Designing a minibinder against a bacterial 4Fe-4S ferredoxin

The target was a bacterial 4Fe-4S ferredoxin: MAKNTTVEEARAAIEQDFKQGYDLPVYVYKPWCKSCEICVAFCPKQVLEMGEDRKPRLARPRDCIRCRQCELRCPDLAIFVCEEKAK

The starting design was a 63-residue minibinder: SMSVAERLERFYDKIDRIRDEMKEEMRSKGLSPGERRKLRRKYLKKMNREIDEFYDELDELEN

Predicted complex (target, then binder):
């Protein structure tokens, strides 16, 4: 699969991993995630839950207060709290 | 020359190295919460620069 990657496929992969819809307040870069569940446990508004892939997903994105606890506590630095000015 | 797939793999390797450097620096120092946020911002800027450079690389391959 990797040997036949087109430019369009490479661009899509990067967008999926780094630029998945800037209207979401939190993004998880799943390749770095080790499924420790710390971010779910410390989210004060219970925005995050573990998905079927054992990676966090946003169950309640509109409840996020952008407190950055998930970002701060992730030992693998896989979580990004998005500002509205993200490129 | 290098394939798109090889370039993509090298890009992800660079991103992984940035994370590893950040983890090591955070673990080897007794940082306050404010210092940790500052260090994280430094490394996020490095990561964003790599991402922008890779988009430029892909744009050149299309031409």
């Amino acid at each position: 699969m990797a040997k036949n990657t087109t430019v369009e496929e490479a661009r899509a992969a990067i967008e999926q991993d780094f630029k998945q819809g800037y209207d979401l307040p939190v993004y998880v870069y799943k390749p770095w995630c080790k499924s420790c569940e710390i971010c779910v446990a410390f989210c004060p508004k219970q925005v995050l839950e573990m998905g079927e892939d054992r990676k966090p997903r946003l169950a309640r994105p509109r409840d996020c207060i952008r407190c950055r606890q998930c970002e701060l506590r992730c030992p693998d630095l896989a979580i990004f709290v998005c500002e509205e000015k993200a490129k | 020359s290098m394939s798109v797939a090889e370039r993509l793999e090298r890009f992800y390797d660079k991103i992984d190295r940035i994370r590893d450097e950040m983890k090591e620096e955070m673990r080897s120092k007794g940082l306050s919460p404010g210092e940790r946020r500052k260090l994280r911002r430094k490394y996020l800027k490095k990561m964003n620069r790599e991402i922008d450079e890779f988009y430029d690389e892909l744009d050149e391959l299309e031409n």

All structures and binding outcomes here were computed, and none was checked by experiment.

The first candidate was V4E+Y55H+L58F. In the binder's first helix, V4 lay against target T5, T6 and V7; in its second, Y55 touched target R11 and I14, and L58 touched target V7, A10 and R11. The substitutions greatly weakened predicted binding. No reliable pose emerged, so contacts could not show which change was responsible.

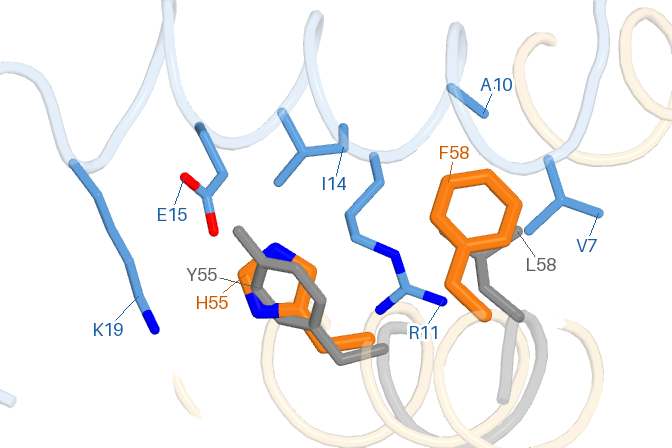
Y55H+L58F overlaid on the earlier pose near target V7, A10, R11 and I14, with old side chains gray, new ones orange and target residues blue. The close-ups each come from a single predicted structure, whose polar contacts are dashed; the text counts only contacts that most of the models share.

The starting binder was next altered by M22I+M47T+F54W. First-helix M22 had touched target L77, while second-helix M47 met target F18 and W32, and its neighbor F54 met target I14. The modelled grip loosened. The binder's placement was uncertain, though a small, polar threonine may have been a poor partner for aromatic rings.

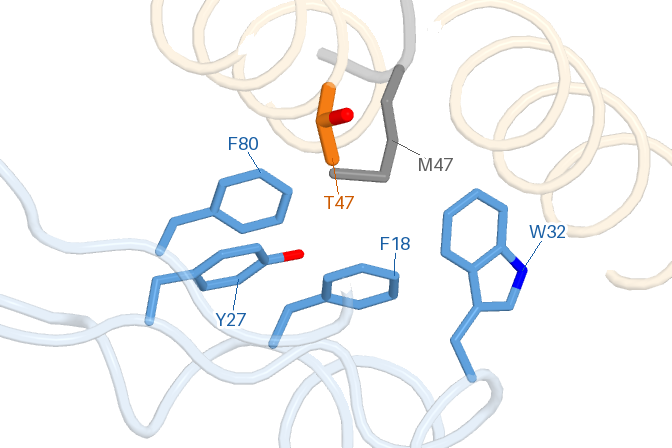
M47T beside target F18, Y27, W32 and F80.

V4L+F11I+R19K changed the first helix, where V4 touched target T5 through V7, F11 touched target I14 and F18, and R19 rested on target W32 near the positive K34. According to the structural model, binding decreased sharply. Without a dependable pose, the cause remained open.

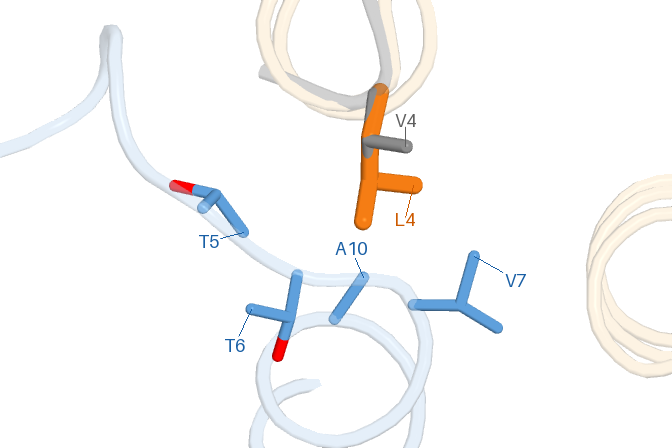
V4L overlaid on the earlier pose near target T5, T6, V7 and A10.

L44F+Y55L replaced a second-helix leucine lying on target F80 and the tyrosine against target R11 and I14. The pair strengthened predicted binding and became the current lead. Binder F44 reached target Y27 as well as F80, while L55 kept only target I14. A ring joining the target's aromatic patch plausibly helped, although the two substitutions were not separated.

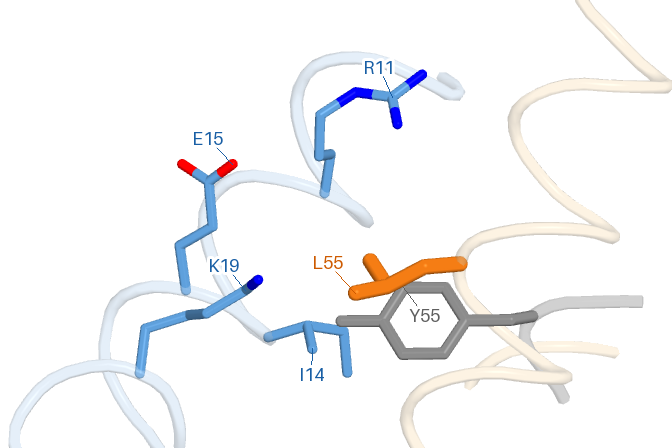
Y55L beside target R11, I14, E15 and K19.

The current lead was altered by K23R+K42E+I51V. First-helix K23 had touched target L77; in the second helix, K42 had no steady partner and I51 sat on target F18. The predicted grip tightened, and all three were carried forward. Binder V51 kept its contact, E42 made none, and R23 only grazed target P75, D76 and L77. Nearby, binder R19 gained a hydrogen bond to the backbone of target D76 and contact with L77, suggesting a better fit against that loop.

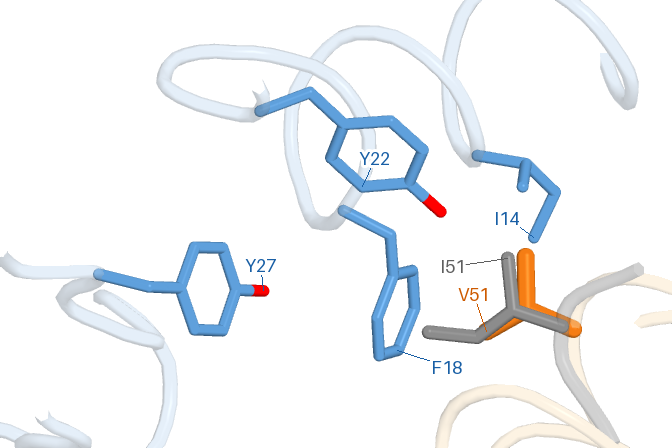
I51V beside target I14, F18, Y22 and Y27.

R19L+R40L+L58Y replaced two arginines and the leucine on target A10 and R11. Binder R19 had hydrogen-bonded to the target backbone at D76, and second-helix R40 to the target backbone at E71, L77 and I79. In the model, binding fell steeply, with no trustworthy pose. Leucine side chains cannot make those bonds, but the larger residue at 58 could also have hurt.

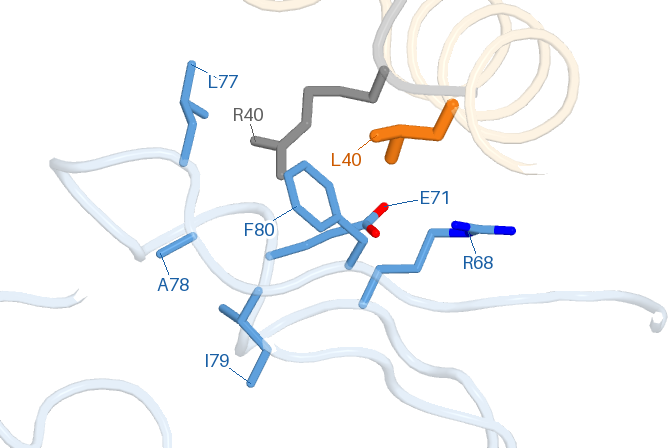
R40L beside target R68, E71, L77 and I79.

R37H changed a second-helix arginine that leaned on target R68, another positive residue. It left predicted binding about the same and was not kept. The histidine still touched target R68 and added a hydrogen bond to it, so easing this repulsion apparently offered little alone.

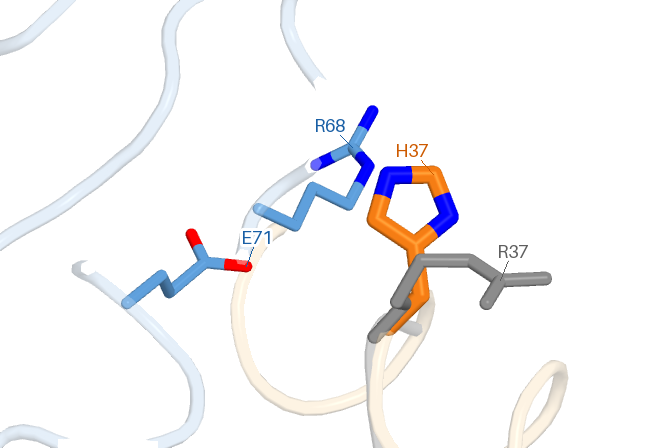
R37H beside target R68 and E71.

The binder was then altered by L58W alone, at the leucine against target A10 and R11. Its computed grip loosened drastically, and it could not be placed with confidence. The spot on the target helix probably lacked room for a large ring, which would also fit the earlier candidates carrying phenylalanine or tyrosine there.

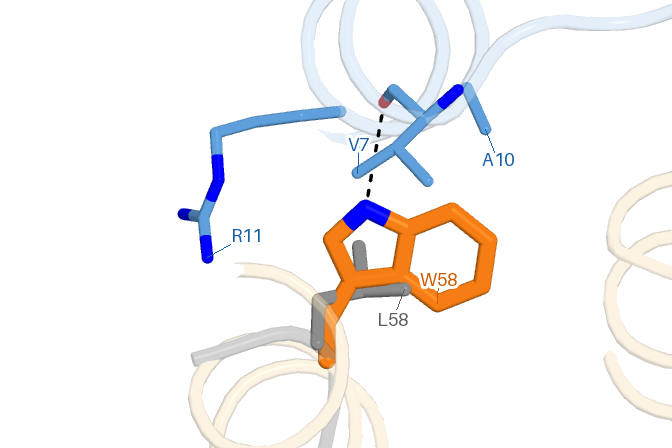
L58W beside target V7, A10 and R11.

Next came V4I+F44R+M47I. Binder V4 had touched target T5 and V7, F44 target Y27, F80 and C82, and M47 target Y29, W32 and F80. According to the model, binding decreased greatly. Binder I4 kept the same partners, but R44 retained only target F80, I47 touched only target F18, and hydrogen bonds to target W32 and D76 disappeared. Poorer coverage of the aromatic patch was a likely cause.

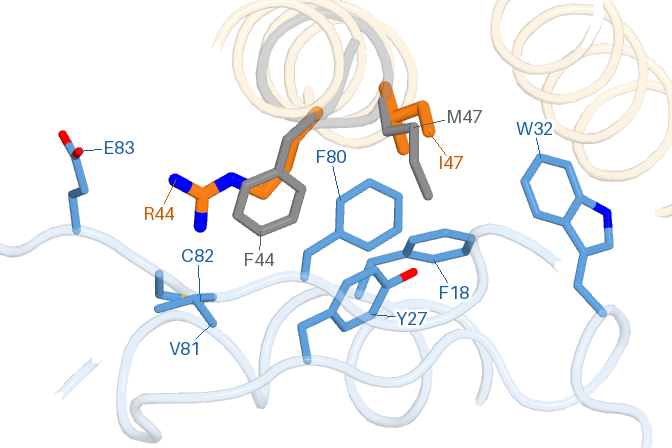
F44R+M47I beside target F18, Y27, W32 and F80.

M26I+R36D+R41M changed one first-helix and two second-helix residues, none in steady contact with the target. The combination strengthened predicted binding and became the current lead. Binder D36 formed a salt bridge with target R68, M41 settled against target F80 and C82, and I26 brushed target L77. The backbone of binder P33 also bonded to target R68, and binder R37 paired with target E83. Better charge matching and added nonpolar contact may both have contributed.

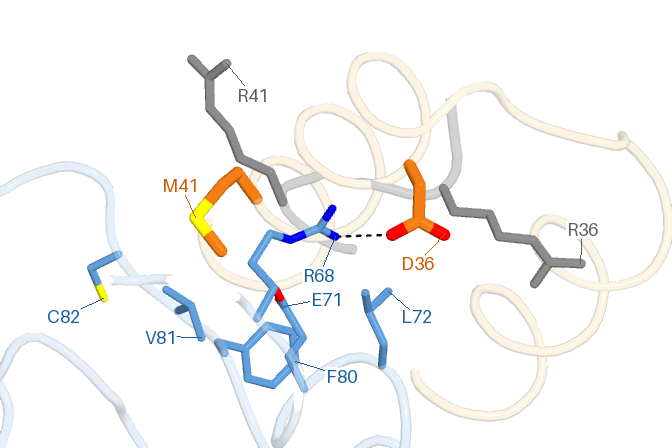
R36D+R41M beside target R68, E71, F80 and C82.

R23K returned lysine to a position where arginine now rested on target L77. The binder's modelled grip loosened. Lysine touched the same residue, so the contacts did not explain the preference for arginine.

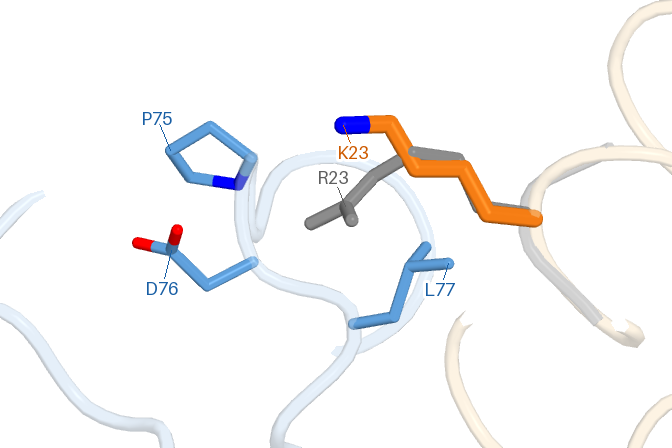
R23K beside target P75, D76 and L77.

F44M swapped the ring against target Y27 and F80 for a flexible chain. The model indicated decreased binding. Methionine kept both partners and added target C82, while binder R40 lost its hydrogen bond to the backbone of target E71. A flat, rigid ring may have suited this patch better, even with fewer neighbors.

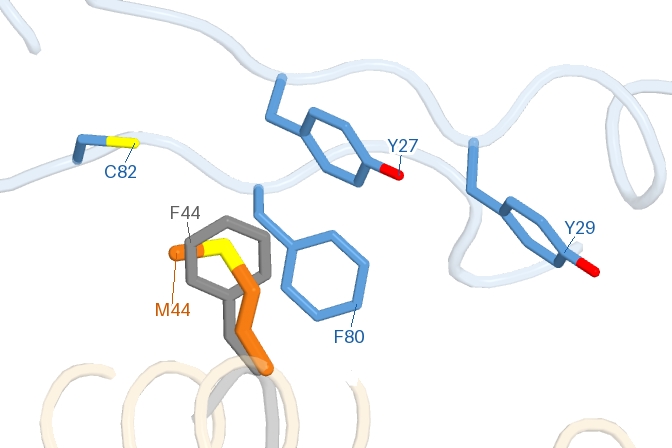
F44M beside target Y27, Y29, F80 and C82.

N48K lengthened a second-helix residue that had no lasting target contact. It strengthened predicted binding and joined the current lead. The lysine lay against target Y22 and made no salt bridge, so the benefit probably came from a chain long enough to reach that ring.

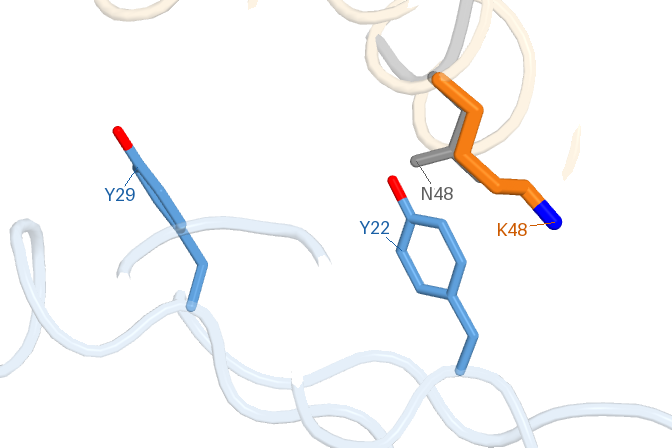
N48K beside target Y22 and Y29.

The binder was altered by S3Q+L8V+D16W. Loop residue S3 had no steady partner; in the first helix, L8 touched target M1, A10 and I14, and D16 hydrogen-bonded to target W32. The predicted grip became far looser. Binder Q3 stayed free, V8 reached only target M1, and W16 touched target W32 without the bond. New backbone hydrogen bonds between the chains' N-terminal ends apparently could not offset those losses.

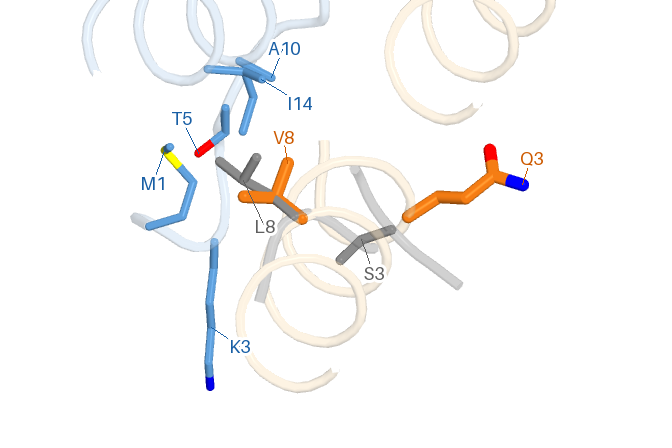
S3Q+L8V beside target M1, K3, A10 and I14.

I15V+F44A shrank first-helix I15, which touched target F18, Y29 and W32, and the ring on target Y27 and F80. According to the structural model, binding dropped sharply. Binder V15 lost target Y29 and A44 lost target Y27, suggesting that the shorter side chains left the aromatic patch underfilled.

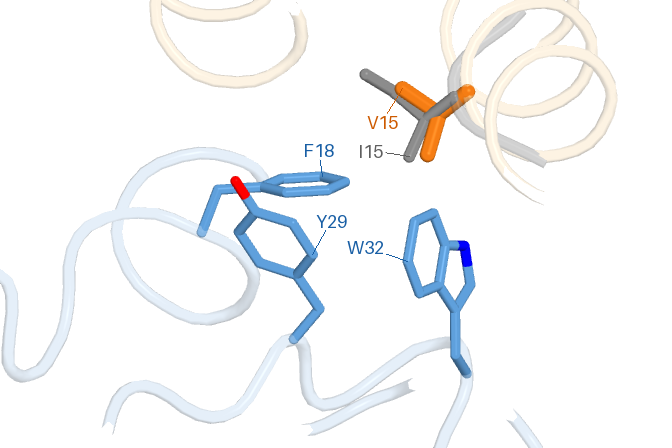
I15V beside target F18, Y29 and W32.

A5K+R19M+R23K changed the first helix. Binder A5 had touched target K3, both arginines touched target L77, and R19 also met target W32 and held D76 by a salt bridge and a backbone hydrogen bond. The substitutions greatly weakened predicted binding. Binder K5 grazed target T5, K23 touched target W32 and L77, and M19 lay on target W32 and F80. Losing the bonds to target D76 probably added to the cost already seen for R23K.

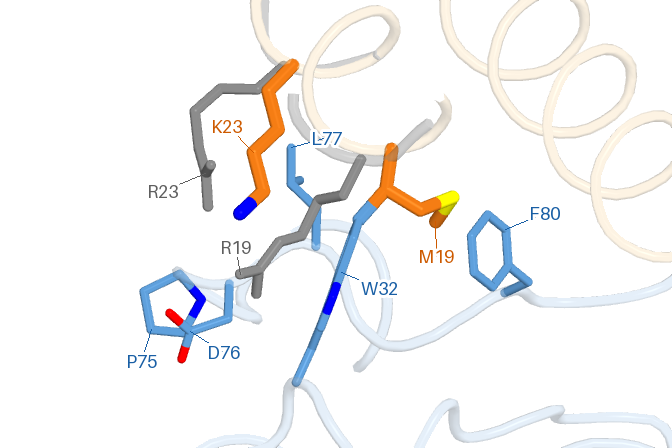
R19M+R23K beside target W32, D76, L77 and F80.

M41R+F44M+K48N altered the second helix, where M41 touched target F80, F44 target Y27 and F80, and K48 target Y22. The computed grip loosened severely. Binder R41 traded target F80 for a salt bridge with E83, M44 kept its partners, and N48 scarcely reached target Y22. Methionine at 44 and asparagine at 48 had each been the poorer option in single comparisons, and the new salt bridge seemingly did not compensate.

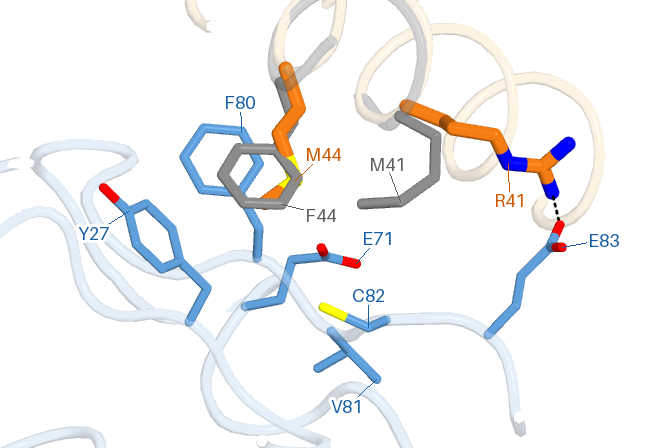
M41R+F44M beside target Y27, F80, C82 and E83.

R19W+F44L+V51F replaced the arginine bonded to target D76, the ring on target Y27 and F80, and the valine on target F18. In the model, binding decreased greatly. Yet each new residue touched more: W19 spread over target Y27, Y29, W32, L77, A78 and F80, L44 added target C82, and F51 added target I14. The extra packing probably could not replace lost hydrogen bonds to target D76, R68 and E71.

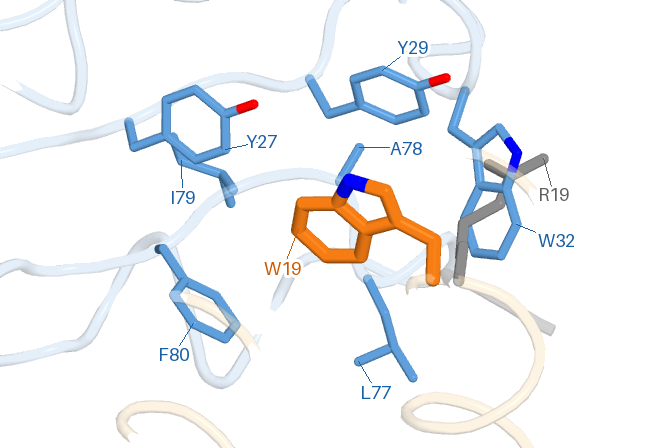
R19W beside target Y27, Y29, W32, L77 and F80.

The best design was the one completed by N48K, carrying K23R+M26I+R36D+R41M+K42E+L44F+N48K+I51V+Y55L. Its interface was modelled with confidence, and its predicted binding was far better than that of the start.

Its sequence was: SMSVAERLERFYDKIDRIRDEMREEIRSKGLSPGEDRKLRMEYFKKMKREVDEFLDELDELEN

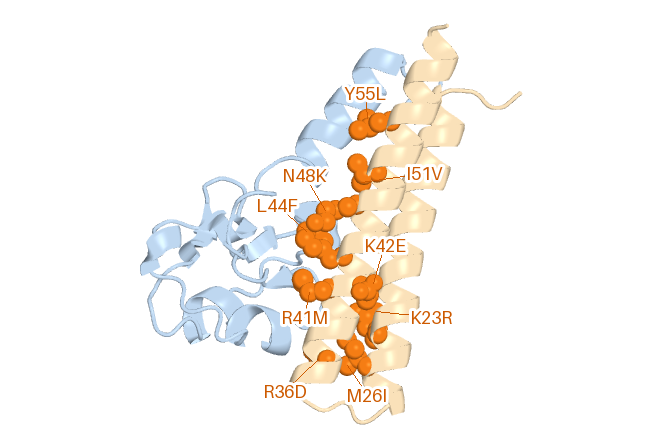
The final complex, with the target pale blue, the binder pale orange and side chains that differ from the start as orange spheres.

The predictions favored a binder that covered the target's aromatic patch of F18, Y27, Y29, W32 and F80 with well-fitted nonpolar side chains: I15, M41, F44, M47 and V51. Single substitutions supported phenylalanine over methionine at 44, and lysine over asparagine at 48, beside target Y22. Along the target helix bearing A10 and I14, the best design used binder L8, F11, Y12, F54, L55 and L58.

Around that core, the predictions favored specific polar partners: binder D16 with target W32, R19 with target D76, D36 with target R68, and R40 with the backbone of target E71, though these positions were only changed in combinations. Arginine also did better than lysine at binder position 23. The changes to avoid, on these predictions, were large rings at 58, shorter side chains at 8 and 15, loss of the ring at 44, and trading the bonds of R19 for more hydrophobic contact.